How can an antibody grip a surface where acidic and basic side chains lie mixed with nonpolar groups and exposed backbone? Burying a polar group costs it its water, so the binder must offer a partner in return while also fitting the nonpolar parts. This is the problem posed by the target, an integrase DNA-binding domain-containing protein from Sphingobium.

Target sequence: MPLKELEVRYATKRSKDYKLADGQGLYLLVRPTGSRLWRMKYRFDGEEKLLSFGRYPEVTLAQARLRRAEAKLALARGEDPGPKAAAPIVSFEVAAQA

Starting antibody Fv: VH: QVQLVQSGAEVKKPGASVKVSCKASGYTFKDYNMHWVRQAPGQGLEWMGWISMSNGKTNYAQKVQGRVTMTADTSTSTAYMDLRSLRSDDTAVYYCARLPTTDEVYVWGQGTTVTVSS VL: DIVMTQTPLSLSVTPGQPASISCKSSQSLSTAFGNAYLYWYLQKPGQPPQLLIYETSIRMGGVPDRFSGSGSGTDFTLKISRVEAEDVGIYYCMQSIKVSMTFGQGTKVEIK

A model of the two together, with the target as the first chain:
């Protein structure tokens, strides 16, 4: 079952980590410290991998779902959504050595 | 309880091969990659590679590329690391590990000492 | 491979005093959505490494809050606010942003 906003808001810490699943690999990790962290489990090139989307409430349920959608689009294009895409770089060091 | 148990210590001569085993228990073996990390005496940790249990794909560190083969037997929940053409600088403790790079759970094996001496 | 450089390589600390360890990577460890893929391990004598902090700043369960991690991009720091006798060992940073992982050289922490 997809998460409801109230379930996320009132997810309280326990003695150990626990997870609240939203589906399609997205879940909220609730830490014993009370921190609530958005995570997405995914597969790329045969390897099961993990994305961290940030902390609730700075990242809302709606924003976490948007980040899941972005990650799934990257996967559909054959790209790993984990690493930050490098901006095009024209380095003087590299250009000068040519 | 999640546990990795490795085979016992090995003493080898230069040019020989060694195969270290790592038996997993307490989790679904085929769902997670297995990593191998070694540590020479008095030195730091050196990642050697991983094997994907889902499709058998491997990725090896450049330093051991061409000399290492990582395999697994899902029916016995056992991973293996075979290192060939041994040299004295391969003397190390070899660890298998499930690293938290694929989820929040991690475990290291107890380590296997491999000594390469003439 | 991404080179991970730790400083200092050795640190001798009076009990109760702070300690700080730097880890610099040769390439950015930034991720598209969250914390950089930077991890801190402690290896006590005769033991396998134990994970202290994953993804730059998130403490593993059971790790005291005197341990904190910070940083971004290529520059990362582990701080111990008050070093205790049980904190002795070798600390390693590790990156997992690429398919091949790499560790720093280690920082030995001792009590003087």
């Amino acid at each position: 079952m997809p998460l409801k906003e109230l379930e996320v808001r009132y997810a309280t810490k326990r003695s150990k980590d626990y997870k609240l699943a939203d589906g399609q690999g997205l879940y909220l990790l609730v830490r014993p410290t009370g921190s609530r962290l958005w995570r997405m489990k995914y597969r790329f090139d045969g390897e099961e991998k993990l994305l961290s989307f940030g902390r609730y409430p700075e990242v809302t349920l709606a924003q976490a779902r948007l980040r899941r959608a972005e990650a799934k689009l990257a996967l559909a294009r054959g790209e790993d959504p984990g690493p930050k895409a490098a901006a095009p770089i024209v380095s003087f060091e590299v250009a000068a050595q040519a | 309880q999640v546990q990795l148990v490795q085979s016992g210590a090995e003493v080898k001569k230069p040019g020989a091969s060694v195969k270290v085993s790592c038996k997993a228990s307490g989790y679904t073996f085929k769902d997670y990659n297995m990593h191998w990390v070694r540590q020479a005496p008095g030195q730091g940790l050196e990642w050697m590679g991983w094997i994907s249990m889902s499709n058998g794909k491997t990725n090896y560190a450049q330093k051991v590329q061409g000399r290492v083969t990582m395999t697994a037997d899902t029916s016995t929940s056992t991973a293996y690391m075979d290192l060939r053409s041994l040299r004295s600088d391969d003397t190390a403790v070899y660890y298998c590990a499930r690293l938290p790079t694929t989820d929040e759970v991690y475990v290291w094996g107890q380590g296997t000492t491999v000594t390469v001496s003439s | 491979d991404i080179v991970m450089t730790q400083t200092p390589l050795s640190l001798s600390v009076t009990p109760g005093q702070p300690a700080s360890i730097s880890c610099k990577s040769s390439q950015s460890l930034s991720t598209a959505f969250g914390n950089a893929y930077l991890y801190w391990y402690l290896q006590k004598p005769g033991q396998p490494p134990q994970l202290l902090i994953y993804e730059t700043s998130i403490r593993m369960g059971g790790v005291p809050d005197r341990f904190s991690g910070s940083g971004s991009g290529t520059d990362f720091t582990l701080k111990i606010s008050r070093v205790e006798a049980e904190d002795v060992g070798i600390y390693y940073c590790m990156q997992s942003i690429k398919v091949s992982m790499t560790f720093g050289q280690g920082t030995k922490v001792e009590i003087k």

All structures and binding effects here are computed by a predictive model rather than measured. Numbering is sequential along each chain, and antibody residues are marked heavy or light.

At the start, heavy Glu104 forms salt bridges with target Lys19 and Arg39, CDR-H2 meets target Asp45 to Glu47, and CDR-L1 reaches a strand, a helix and a loop of the target. Each design is made from, and compared with, the best so far, called the parent sequence.

## Design 1

What does light A32E do in CDR-L1? The predicted effect is negative, and the edit is dropped. Light Ala32 makes a backbone hydrogen bond with target Gly82, whereas the glutamate variant cannot be placed reliably. Repulsion from target Glu79 and Asp80, in the same loop as Gly82, is one possible cause.

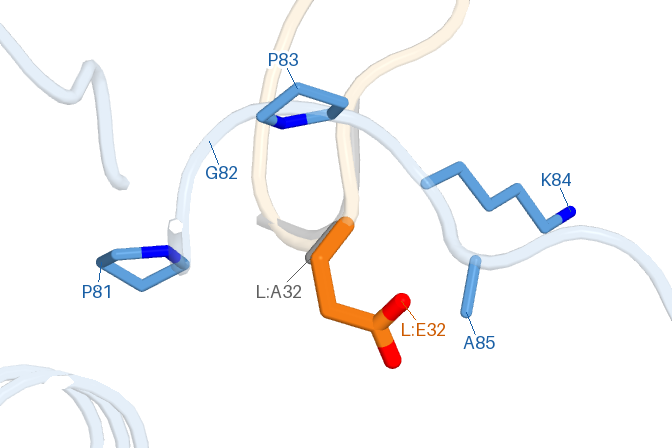
Light A32E is shown by target Pro81 to Ala85, with the old side chain gray, the new one orange and the target residues blue. Each close-up shows one of several predicted models, with close polar atoms joined by dashes; only those that persist from model to model count as bonds in the text.

## Design 2

How do light I58N and M60E fare together in CDR-L2? The design is predicted to bind more tightly and becomes the parent sequence. Both old side chains only graze the target. Now light Asn58 hydrogen-bonds to target Arg55 and light Glu60 forms a salt bridge with target Arg31, although heavy Glu104 loses its bridge to target Lys19. Polar partners probably suit these arginines better, but neither edit can be credited alone.

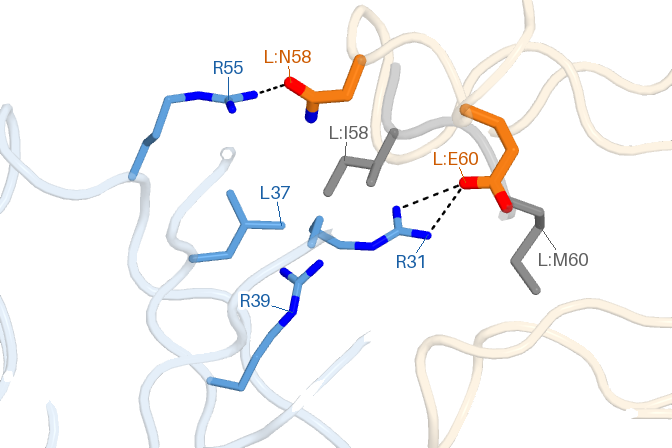
Light I58N and M60E appear with target Arg31, Leu37, Arg39 and Arg55.

## Design 3

What follows from light F33L in CDR-L1? It is computed to be strongly unfavorable and is discarded. Light Phe33 nestles among target Leu51 and Phe53 on a strand, Arg67, Glu70 and Ala71 on a helix, and Pro81 in a loop. Leucine yields no dependable model of the complex, perhaps because it cannot fill the ring's space.

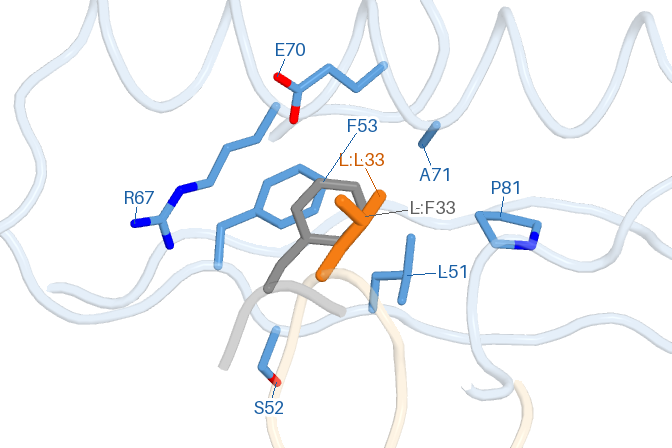
Light F33L is drawn with target Leu51, Phe53, Arg67 and Glu70.

## Design 4

Does heavy N55T in CDR-H2 matter? Predicted binding is about the same, so the parent sequence stays. Asparagine and threonine both just brush target Arg43 and Gly46, leaving little to distinguish them.

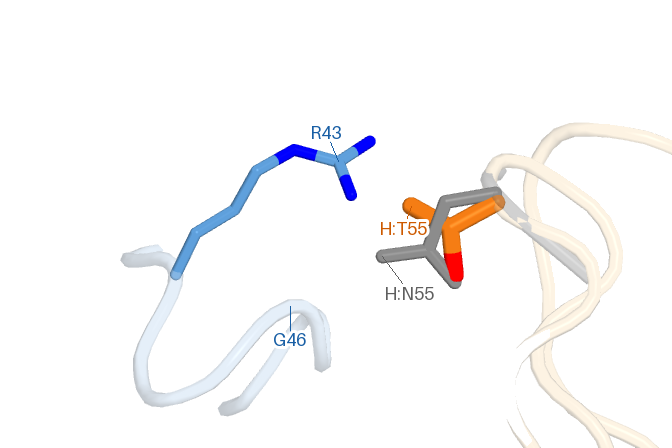
Heavy N55T is shown by target Arg43 and Gly46, with the old binder laid onto the new pose.

## Design 5

What if light F33L comes with the framework edit light Y54W? This design is predicted to bind far more weakly, and neither edit is kept. In the parent sequence, light Phe33 occupies its strand-and-helix pocket and light Tyr54 rests against target Leu37. The variant's placement is too uncertain to read. Since F33L alone already does badly, the tryptophan's role is unclear.

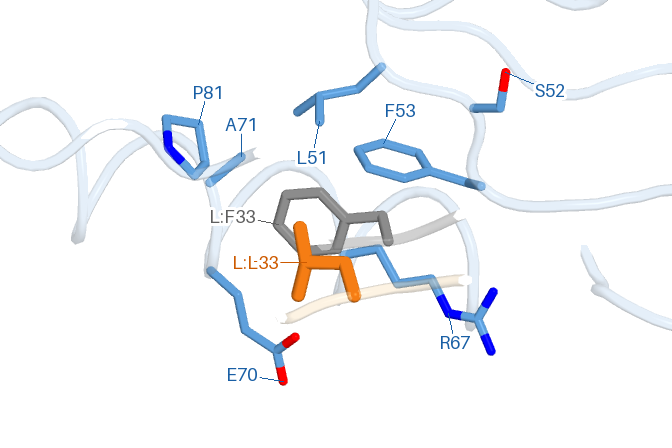
Light F33L appears among target Leu51, Phe53, Arg67 and Ala71.

## Design 6

How does light V99S in CDR-L3 perform? Its predicted effect is positive, and it is carried forward. Valine presses a nonpolar surface against target Glu47, while serine gives that residue a hydrogen bond, plausibly a better match for a carboxylate. Heavy Glu104 also regains its salt bridge with target Lys19.

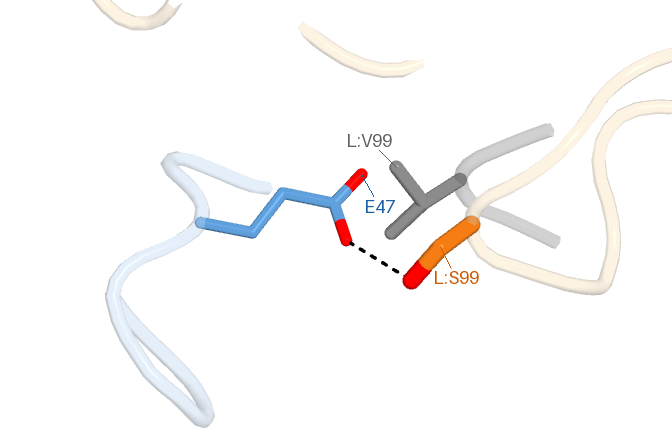
Light V99S is drawn beside target Glu47.

## Design 7

What happens with light F33K in CDR-L1? The predicted effect is strongly negative, so phenylalanine stays. No trustworthy arrangement emerges for lysine. A flexible, charged chain is probably a poor substitute for a ring against target Leu51 and Phe53, even with target Glu70 nearby.

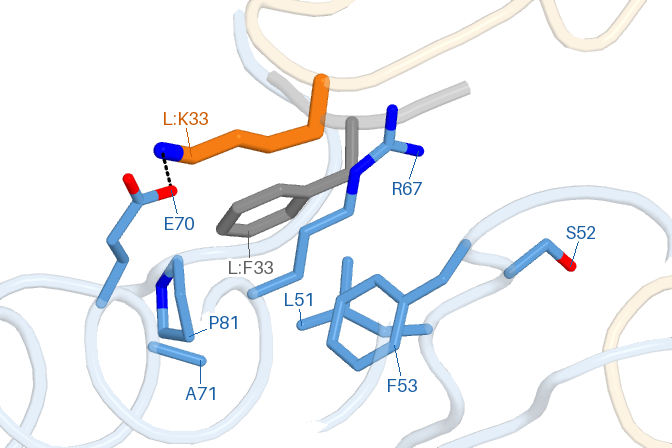
Light F33K is shown with target Leu51, Phe53, Arg67 and Glu70.

## Design 8

What comes of removing a CDR-H3 charge with heavy D103N? The edit is computed to be roughly neutral and is not adopted. Either side chain makes only marginal contact with target Leu50, and the charge has no evident partner at this stage.

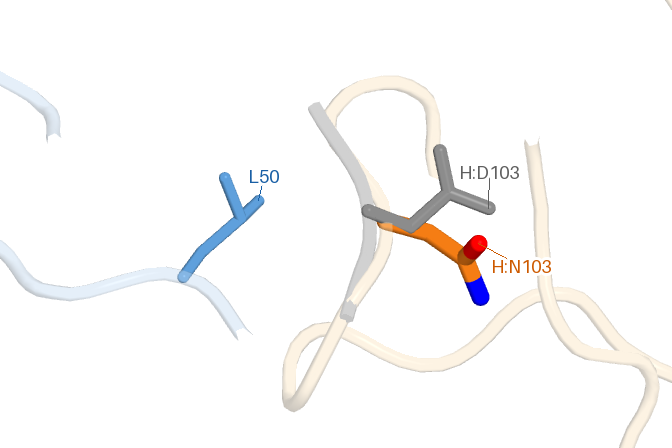
Heavy D103N appears next to target Leu50.

## Design 9

How does heavy D31W in CDR-H1 combine with framework light Y54W? The pair is computed to be unfavorable and is set aside. Heavy Asp31 hydrogen-bonds through its backbone to target Lys41, but tryptophan loses that bond and merely skims target Glu48. Light position 54 lies against target Leu37 with either ring. The lost bond may contribute, though neither edit is isolated.

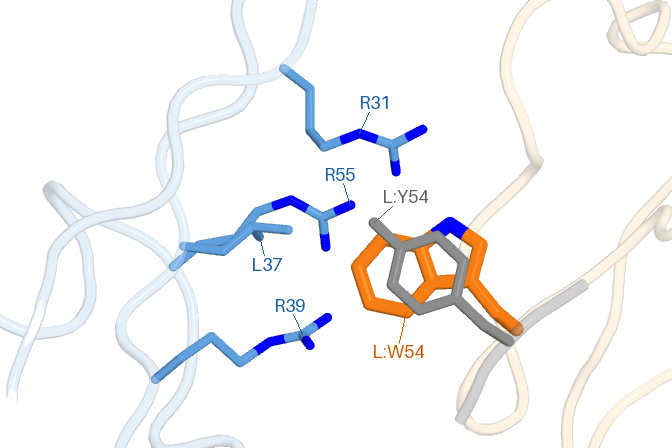
Light Y54W is drawn with target Arg31, Leu37, Arg39 and Arg55.

## Design 10

What does heavy N33Y bring to CDR-H1? Predicted binding hardly changes, and asparagine remains. Tyrosine turns a glancing contact into a hydrogen bond with the backbone of target Glu48, and heavy Glu104 settles against target Leu50. However, hydrogen bonds from heavy Ser54 to target Arg43 and from light Tyr37 to target Leu50 disappear, so gains and losses may cancel.

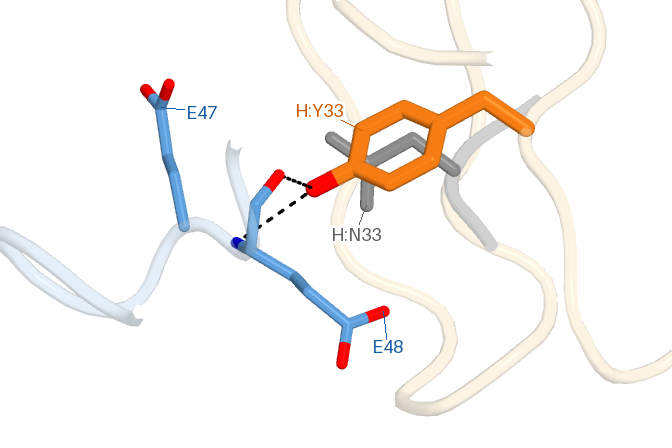
Heavy N33Y is shown beside target Glu47 and Glu48.

## Design 11

What is the effect of light Y37F in CDR-L1? It is computed to make little difference, and the parent sequence stands. Removing the hydroxyl removes a hydrogen bond to the backbone of target Leu50, leaving only a faint contact. That bond may do little more than repay the cost of taking its groups out of water.

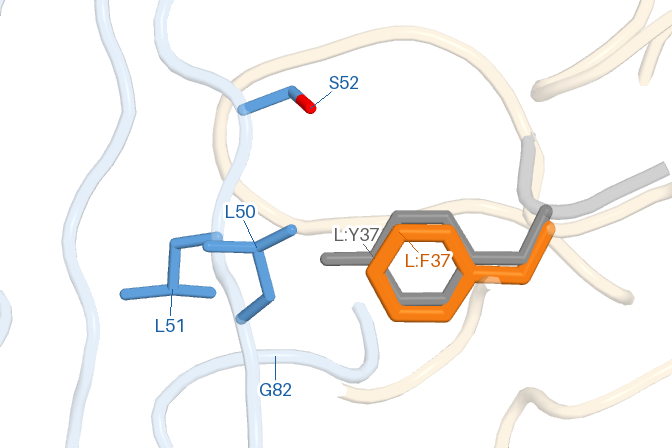
Light Y37F appears with target Leu50, Leu51, Ser52 and Gly82.

## Design 12

How does CDR-L1 respond to light T31G? The design is predicted to bind more tightly and takes over as the parent sequence. Both residues only skirt target Gly82 to Lys84, so the changes lie elsewhere. Light Tyr37 moves its hydrogen bond from the backbone of target Leu50 to that of Gly82, heavy Asp103 gains a salt bridge with target Lys19, and light Phe33 loses contact with target Ala71. Glycine's small size and backbone freedom may let the loop settle better.

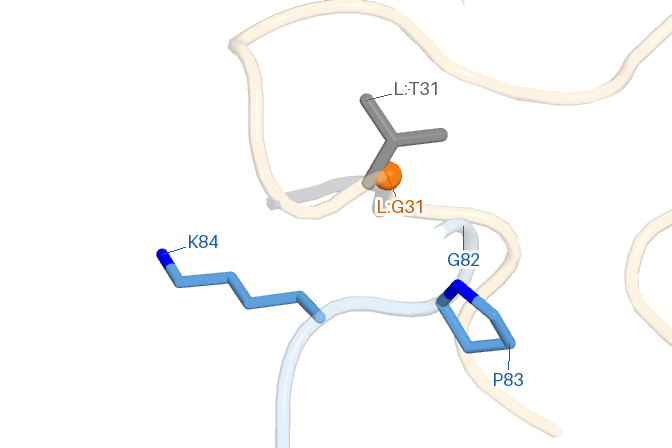
Light T31G is drawn near target Gly82, Pro83 and Lys84.

## Design 13

What about light G31N at the same position? The predicted effect is negative, and glycine is retained. Asparagine reaches target Leu51 and hydrogen-bonds to the backbone of target Ser52, while light Asn35 gains bonds to that strand. Yet light Ser30 loses its hold on target Lys84, and heavy Glu104 its packing against target Tyr27. The new contacts seem to come at the expense of a better overall fit.

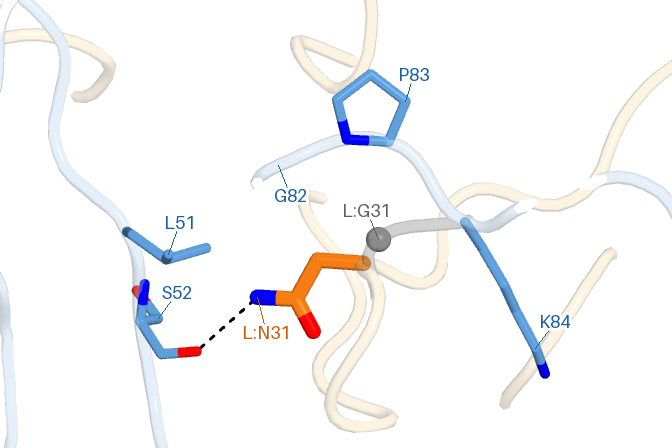
Light G31N is shown with target Leu51, Ser52 and Gly82 to Lys84.

## Design 14

Where does light A32R in CDR-L1 lead? It is computed to be favorable and joins the parent sequence. Arginine keeps alanine's backbone bond to target Gly82, lies against target Pro81, and adds hydrogen bonds to the backbone of target Asp80 and Pro81. Light Phe33 recovers target Ala71, though heavy Asp103 loses its salt bridge. Backbone carbonyls accept hydrogen bonds, which may explain why arginine suits this loop and glutamate does not.

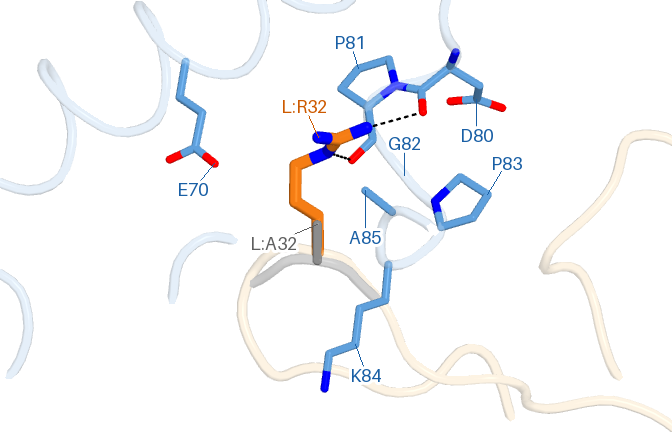
Light A32R appears with target Glu70 and Asp80 to Ala85.

## Design 15

How does light F33L behave in the altered CDR-L1? The variant is predicted to bind much more weakly and is rejected. Phenylalanine contacts target Leu51, Phe53, Arg67, Glu70 and Ala71, of which leucine keeps only Phe53. Light Asn58 also loses its bond to target Arg55. This supports the idea that the ring is needed to span strand and helix.

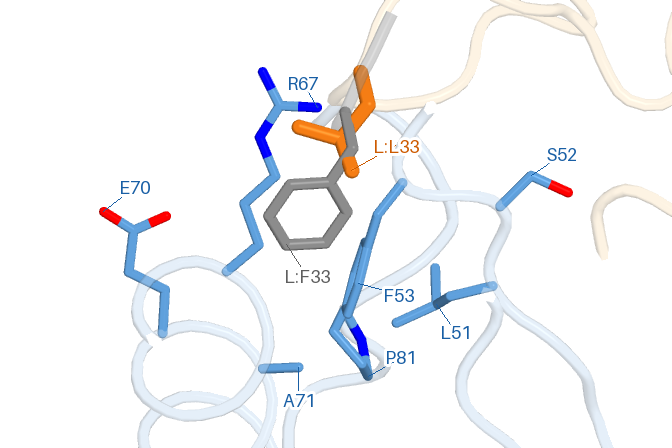
Light F33L is drawn amid target Leu51, Phe53, Arg67, Glu70 and Ala71.

## Design 16

What results from light G31I in CDR-L1? It has a large negative predicted effect, so glycine stays. Isoleucine sits more closely against target Gly82, and light Arg32 gains a salt bridge with target Glu79. But light Tyr37 loses its bond to target Gly82, light Phe33 its contact with target Leu51, and heavy Glu104 its bridge to target Arg39. The branched side chain probably pushes the interface out of alignment.

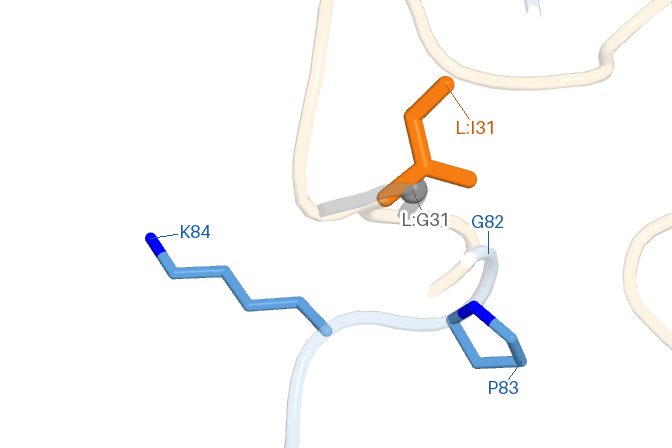
Light G31I is shown by target Gly82, Pro83 and Lys84.

## Design 17

What do heavy Y32W in CDR-H1 and framework light Y54N do together? Their predicted effect is positive, and both are kept. Heavy position 32 stays at the fringe of target Glu48, while light position 54 trades a hydrogen bond with target Arg31 for slight contact with target Arg39. These local changes do not explain the result. Elsewhere, heavy Asn33 bonds to the backbone of target Glu48, and heavy Asp31 gains a salt bridge with target Arg43 while nearing the like charge of Glu48. That rearrangement may help, but it cannot be assigned to either edit.

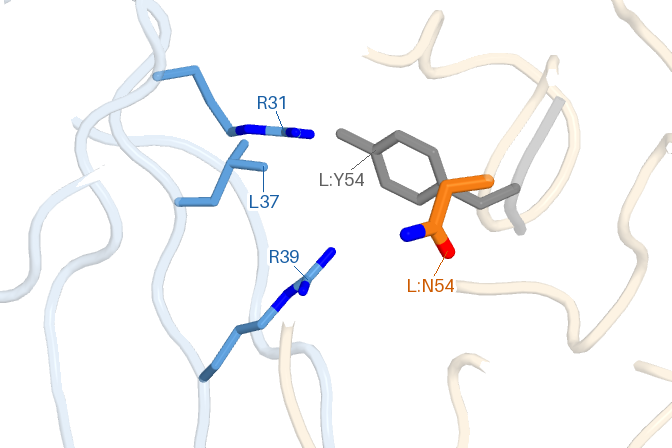
Light Y54N appears with target Arg31, Leu37 and Arg39.

## What this target wants

Design 17 is the best overall, with a confidently modelled interface, and is predicted to bind far more tightly than the start. It carries heavy Y32W and light T31G, A32R, Y54N, I58N, M60E and V99S.

Final sequence: VH: QVQLVQSGAEVKKPGASVKVSCKASGYTFKDWNMHWVRQAPGQGLEWMGWISMSNGKTNYAQKVQGRVTMTADTSTSTAYMDLRSLRSDDTAVYYCARLPTTDEVYVWGQGTTVTVSS VL: DIVMTQTPLSLSVTPGQPASISCKSSQSLSGRFGNAYLYWYLQKPGQPPQLLINETSNREGGVPDRFSGSGSGTDFTLKISRVEAEDVGIYYCMQSIKSSMTFGQGTKVEIK

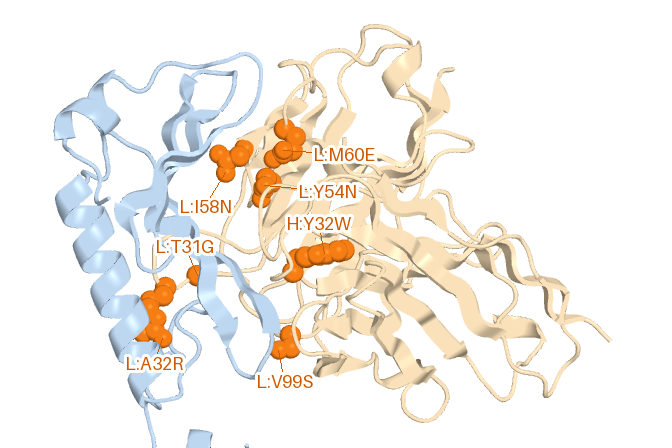
The whole final complex shows the target in pale blue, the binder in pale orange and the side chains that differ from the start as orange spheres.

Above all, the predictions favor phenylalanine at light 33, between the target's strand and helix. Beside it, they favor glycine at light 31 and arginine at light 32, which donates hydrogen bonds to the target's loop backbone. Charged target residues appear to prefer polar partners: serine at light 99 for target Glu47 and, tested only as a pair, asparagine and glutamate at light 58 and 60 for target Arg55 and Arg31. Heavy Trp32 and light Asn54 are likewise supported only together. Heavy Glu104 bridges target Lys19 and Arg39 in the final model, though no edit tests it.

The predictions argue against leucine or lysine at light 33, glutamate at light 32, and larger residues at light 31. The substitutions tried at heavy 33, 55 and 103 and light 37 matter little. A new contact is best judged by what it displaces across the rest of the modelled interface.